Designing a minibinder for a Vigna phytocyanin domain

The target is a phytocyanin domain-containing protein from Vigna.

Target sequence: MLVLCSDMAHATNYVVGGRDGWSTNASSWSGKVFKTGDKLLFVYDATKHNVVVVDQGGYNSCSAPAGSKTYQTGHDYIQLLKGLSYFISSFPGDCQAGTKFSCTAL

Starting binder, 80 residues: MTEAEVLAALRRISRSSTPKVLLNRLYFRLFDAGQTDLGPYALRQMETDPDLRRRFGEDLIDLFRFTVEQYGRSAADANQ

The binder's second helix lies across target loops, with binder Lys20 reaching target Thr73, Gly74 and His75, and binder Asn24, Phe28 and Asp32 gathered around target Arg19. Its fifth helix and the loop after it rest on target strands, around Asn13, Tyr14 and Leu41. All structures and effects here come from comparing computed models, and none is measured.

1. Binder Lys20 hydrogen-bonds to target His75 and the Thr73 backbone, while binder Val21 packs against target Tyr44. Would changing lysine 20 to leucine and valine 21 to lysine be expected to raise or lower binding? Prediction: Lower it sharply, most likely. No reliable pose emerges. Leucine's side chain cannot form lysine's hydrogen bonds, though either edit could be responsible.

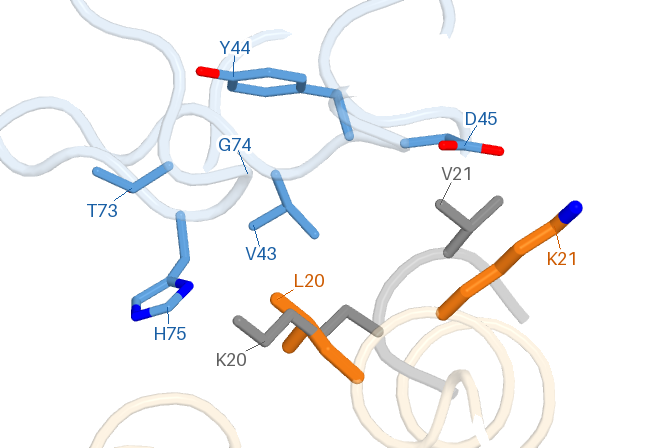
Lysine 20 to leucine and valine 21 to lysine near target Tyr44, Thr73 and His75, with old side chains gray, new ones orange and target residues blue. Throughout, dashed lines are the polar contacts of just the one model drawn; the text goes by what most predictions agree on, which may be fewer bonds.

2. Binder Asp59 only grazes target His75. Will changing aspartate 59 to serine let the binder engage the target more strongly? Prediction: No, much less strongly. The model cannot place the binder with confidence, a loss that so faint a contact does not explain.

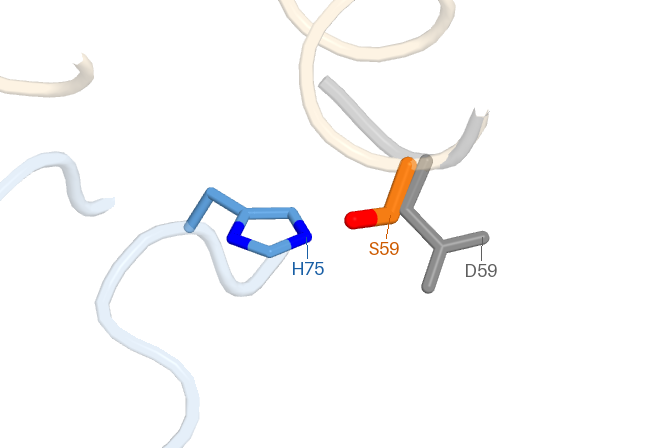
Aspartate 59 to serine, overlaid on the earlier pose beside target His75.

3. Near Asp59, binder Leu63 rests on target Leu41 and His75. Would changing aspartate 59 to histidine and leucine 63 to glutamine give a stronger or a weaker candidate? Prediction: Much weaker, it seems. The pose becomes uncertain. Polar glutamine may suit target Leu41 poorly, but its effect cannot be separated from the histidine's.

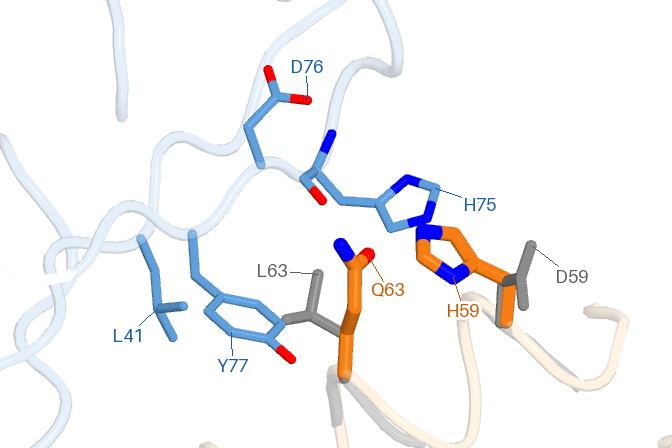
Aspartate 59 to histidine and leucine 63 to glutamine, overlaid on the earlier pose near target Leu41, His75 and Tyr77.

4. Binder Lys20 bonds to target Thr73 and His75, and binder Asp32 forms a salt bridge with target Arg19. Would changing lysine 20 to serine and aspartate 32 to tryptophan be expected to raise or lower binding? Prediction: Lower it greatly, most likely. No dependable pose is found. Serine is probably too short for lysine's bonds, and tryptophan has no charge to offer the arginine.

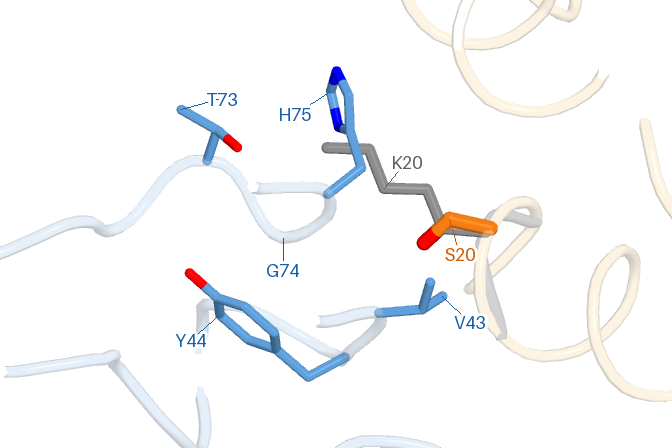
Lysine 20 to serine, overlaid on the earlier pose near target Thr73, Gly74 and His75.

5. Binder Gly72, in the loop after the fifth helix, has no consistent target contact. Will changing glycine 72 to proline let the binder engage the target more strongly? Prediction: Yes, more strongly. Pro72 packs against target Asn13 and Val15, and binder Arg73 now pairs its backbone with both while resting on target Tyr14. Binder Leu63, Gln70 and Tyr71 each give up a contact. Proline restricts the backbone, which probably holds the loop in a shape that fits the strand. This variant becomes the running best.

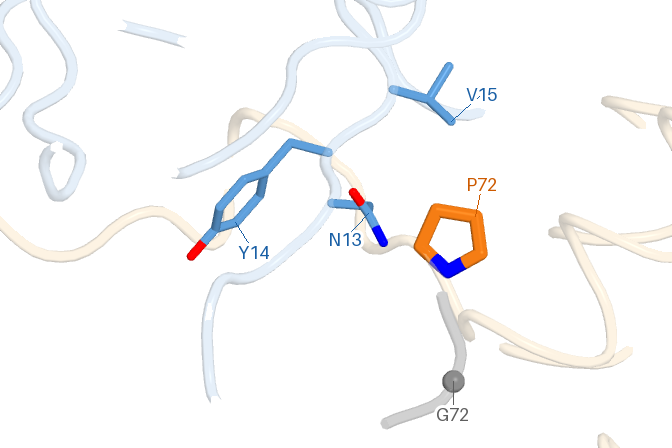
Glycine 72 to proline beside target Asn13, Tyr14 and Val15, with the old binder overlaid on the new pose.

6. Binder Phe28 covers target Val15, Gly18 and Arg19, and binder Leu63 touches target His75. Would changing phenylalanine 28 to aspartate and leucine 63 to glutamate give a stronger or a weaker candidate? Prediction: Far weaker, it seems. The model settles on no clear pose. Both edits put charge where hydrophobic side chains packed, which may cost more than any attraction to target Arg19 repays.

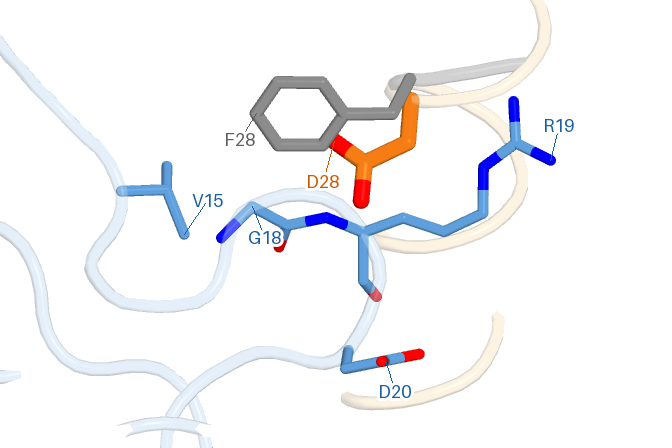
Phenylalanine 28 to aspartate, overlaid on the earlier pose near target Val15, Gly18 and Arg19.

7. Binder Arg25 lies against target Arg19, while binder Arg73 pairs with the target strand and touches its Tyr14. Relative to the running best, would changing arginine 25 to methionine and arginine 73 to histidine be expected to raise or lower binding? Prediction: Lower it steeply, most likely. The placement is unreliable. Either arginine could matter, and lost backbone bonds are no obvious explanation, since histidine could also make them.

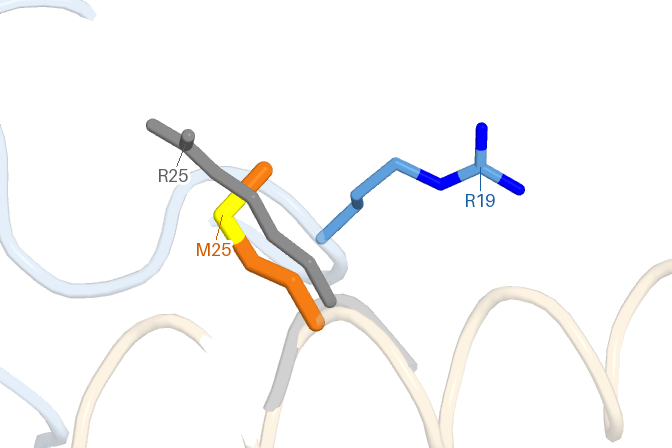
Arginine 25 to methionine, overlaid on the earlier pose beside target Arg19.

8. Binder Asp59 brushes target His75, and binder Ser74 lightly touches target Tyr14, Val15, Gly18 and Trp29. Will changing aspartate 59 to serine and serine 74 to aspartate let the binder engage the target more strongly? Prediction: Yes, more strongly. Ser59 hydrogen-bonds to target His75, and Asp74 packs against target Gly18. The same serine fared badly in variant 2, so its effect probably depends on binder Pro72, Asp74 or both. The two edits join Pro72 in the running best.

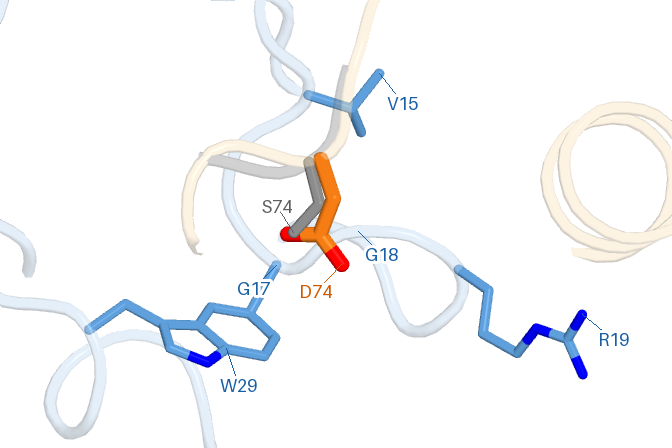
Serine 74 to aspartate near target Val15, Gly18, Arg19 and Trp29.

9. Binder Thr18 packs against target Asp45, while binder Glu58 has no regular partner on the target. Would changing threonine 18 to arginine and glutamate 58 to aspartate give a stronger or a weaker candidate? Prediction: Much weaker, it seems. Despite their opposite charges, Arg18 only skims target Asp45. Asp58 stays out of contact, and binder Pro72 leaves target Val15. Compact threonine may fit better, though neither edit is isolated.

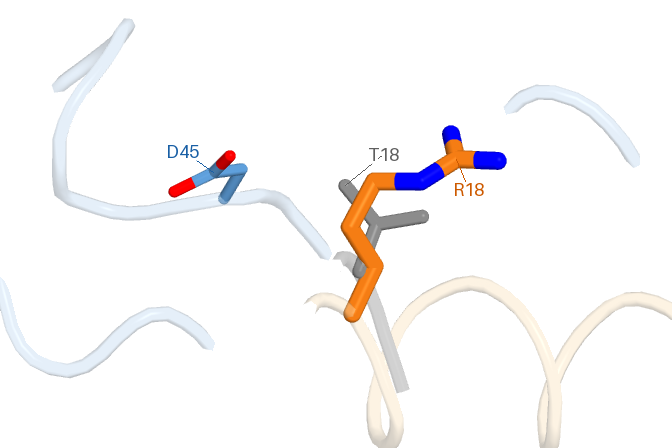
Threonine 18 to arginine beside target Asp45.

10. Binder Asp32 forms a salt bridge with target Arg19, and binder Thr67, on the fifth helix, makes no lasting contact. Would changing aspartate 32 to glutamate and threonine 67 to methionine be expected to raise or lower binding? Prediction: Raise it greatly, most likely. Glu32 keeps the bridge, Met67 grazes target Val15, and binder Phe66 gains packing on target Leu41. A longer acid may reach the arginine more comfortably, and methionine may help seat the helix, but the credit cannot be divided. Both edits enter the running best.

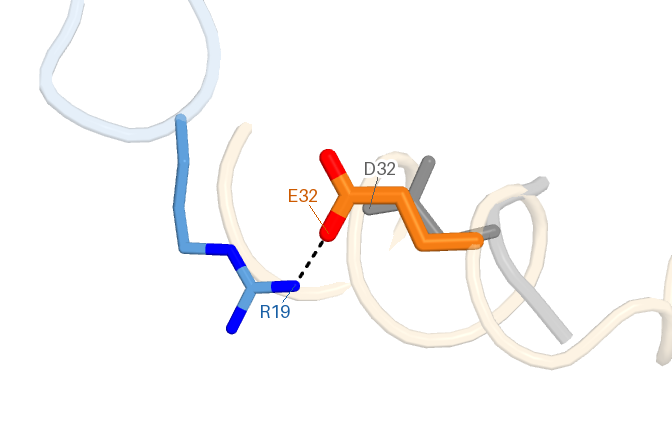
Aspartate 32 to glutamate beside target Arg19.

11. Binder Asn24 hydrogen-bonds to the backbone of target Gly18 and Arg19 and packs on target Val43, while binder Met67 skims target Val15. Will changing asparagine 24 to histidine and methionine 67 to tryptophan let the binder engage the target more strongly? Prediction: No, far less strongly. The binder has no convincing pose. Either ring may crowd the site, and histidine may miss the bonds made by asparagine's amide.

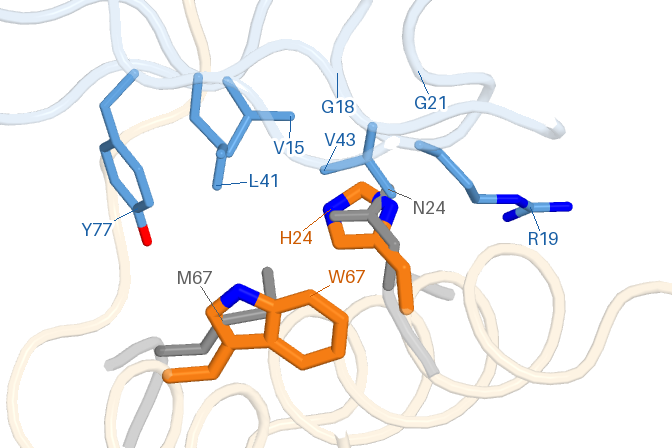
Asparagine 24 to histidine and methionine 67 to tryptophan near target Val15, Gly18, Arg19 and Val43.

12. Binder Arg29 just reaches target Arg19, and binder Ala78 sits against target Tyr14 and Phe34. Would changing arginine 29 to tyrosine and alanine 78 to leucine give a stronger or a weaker candidate? Prediction: Far weaker, it seems. Tyr29 makes no stable contact. Leu78 adds packing on target Lys32, but binder Ala75 and Ala76 lose their backbone bonds to target Val15 and Lys32, respectively. The extra bulk may pry the loop away, though tyrosine could contribute.

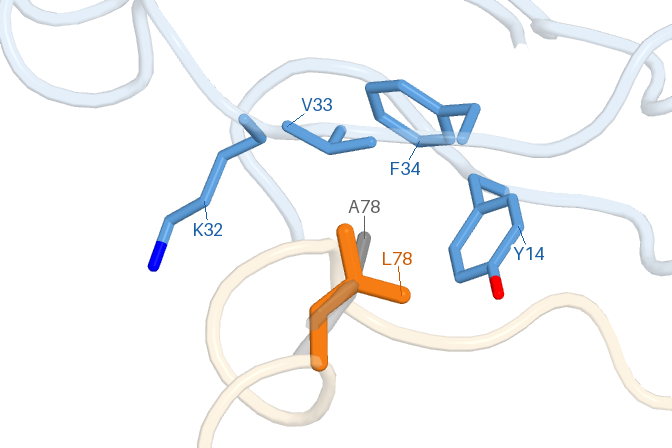
Alanine 78 to leucine near target Tyr14, Lys32 and Phe34.

13. Binder Asn24 bonds to the target backbone at Gly18 and Arg19, and binder Met67 lightly meets target Val15. Would changing asparagine 24 to threonine and methionine 67 to leucine be expected to raise or lower binding? Prediction: Lower it sharply, most likely. The binder shifts, and both new residues make only glancing contacts. Binder Gln70 and Tyr71 engage target Asn13, but binder Thr18, Arg25 and Leu63 lose packing. The missing asparagine bonds are a plausible cause, although position 67 changes too.

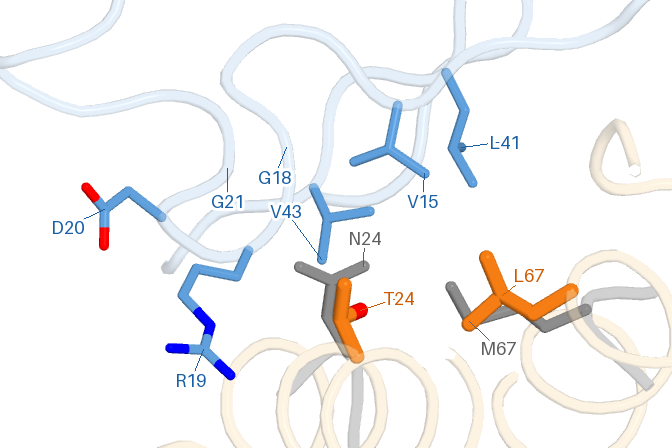
Asparagine 24 to threonine and methionine 67 to leucine near target Val15, Gly18, Leu41 and Val43.

14. Binder Arg73 pairs its backbone with target Asn13 and Val15 and rests on target Tyr14. Will changing arginine 73 to methionine let the binder engage the target more strongly? Prediction: No, much less strongly. Met73 packs among target Tyr14, Trp29, Lys32 and Phe34, but the pose moves, the backbone pairing goes, and binder Pro72 leaves the strand. The aromatic patch may draw methionine in and pull the loop out of register.

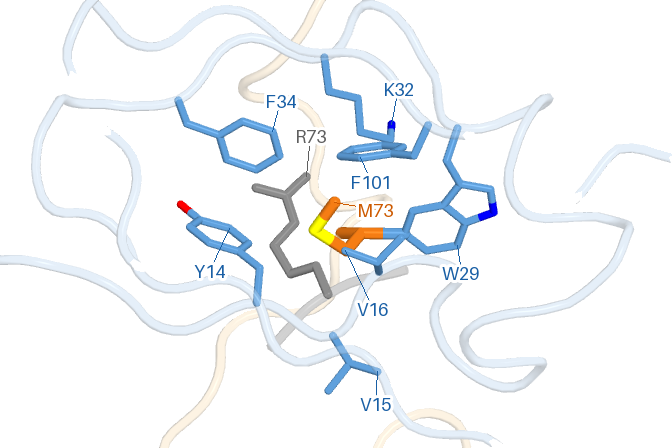
Arginine 73 to methionine near target Tyr14, Trp29, Lys32 and Phe34, with the old binder overlaid on the new pose.

15. Binder Ser17 has no consistent contact, while binder Lys20 engages target Thr73, Gly74 and His75. Would changing serine 17 to valine and lysine 20 to tyrosine give a stronger or a weaker candidate? Prediction: Much weaker, it seems. Val17 gains no contact, and Tyr20 retains only target His75. The binder shifts, costing Pro72 its packing and Arg73 its bond to target Asn13. Lysine's reach to the target backbone may help set the whole pose, though valine's role is unknown.

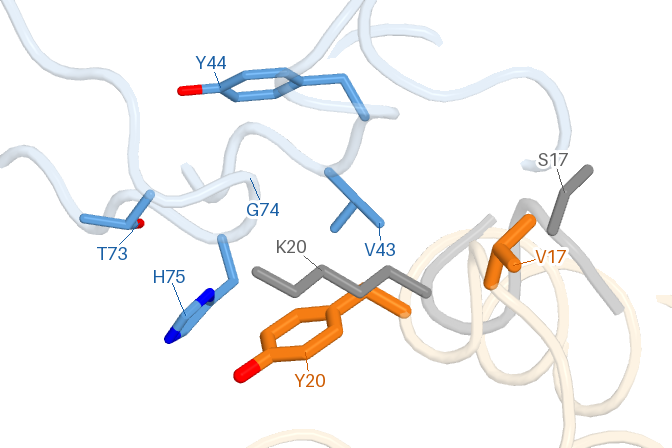
Serine 17 to valine and lysine 20 to tyrosine near target Tyr44, Thr73 and His75.

16. Binder Arg73 runs along target Asn13 to Val15, and binder Ala78 touches target Tyr14 and Phe34. Would changing arginine 73 to glutamate and alanine 78 to asparagine be expected to raise or lower binding? Prediction: Lower it greatly, most likely. The pose changes, neither new residue holds a contact, and binder Pro72 comes off the strand. Reversed charge, or a polar amide beside the aromatic rings, may dislodge the loop.

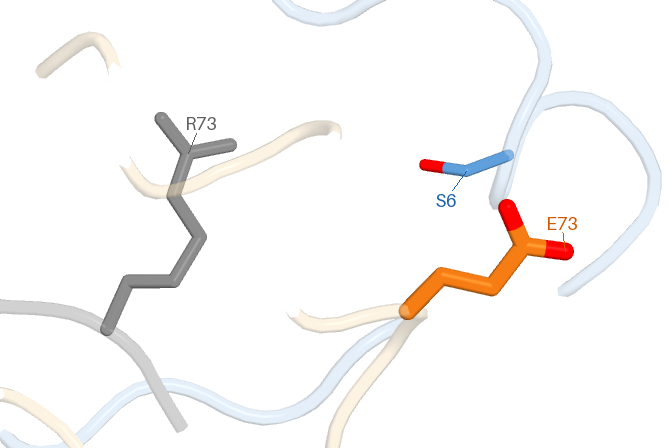
Arginine 73 to glutamate with target Ser6 drawn and the old binder overlaid on the new pose.

17. Binder Ala75 makes a backbone hydrogen bond with target Val15 and packs against target Phe34. Will changing alanine 75 to valine let the binder engage the target more strongly? Prediction: No, far less strongly. Val75 loses both contacts, and the hold of binder Pro72 and Arg73 on the strand loosens. Branched valine is probably too bulky where the backbones meet.

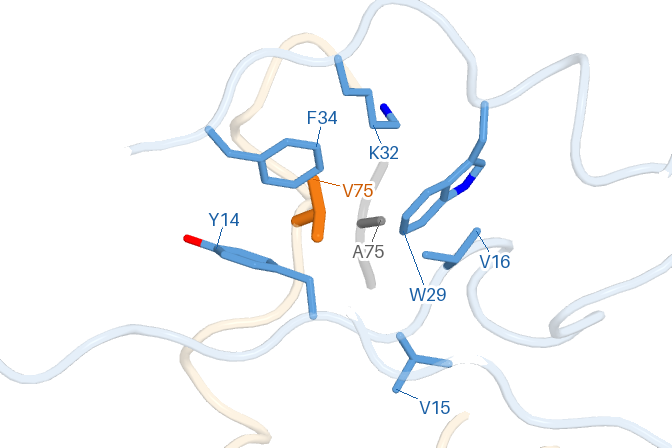
Alanine 75 to valine near target Tyr14, Val15, Trp29 and Phe34.

The best design overall is variant 10, carrying Glu32, Ser59, Met67, Pro72 and Asp74. Its modelled interface is confident, and it is predicted to bind far better than the start.

Final sequence: MTEAEVLAALRRISRSSTPKVLLNRLYFRLFEAGQTDLGPYALRQMETDPDLRRRFGESLIDLFRFMVEQYPRDAADANQ

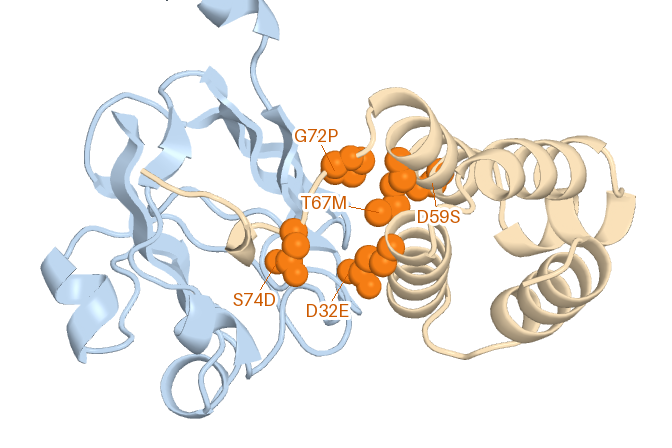
The final complex, with the target pale blue, the binder pale orange and side chains that differ from the start as orange spheres.

The predictions favor a binder loop that pairs with the target strand from Asn13 to Val15. In the binder, that means rigid Pro72, arginine at 73 and small alanine at 75, each supported by a single edit. Alanine at 78 also appears to suit target Tyr14 and Phe34.

On the second helix, the models favor long, positive Lys20 toward target Thr73 and His75, the Asn24 amide against the target backbone, aromatic Phe28 over target Val15 and Gly18, and an acid at 32 facing target Arg19. On the fifth, hydrophobic Leu63 and Phe66 cover target Leu41. These preferences rest on paired edits or contacts alone, and the gains with Ser59 and Asp74, and with Glu32 and Met67, are known only as pairs.

The predictions argue against bulkier residues at binder positions 75 and 78, charge on the hydrophobic packing positions, and trading backbone hydrogen bonds for extra side-chain contact.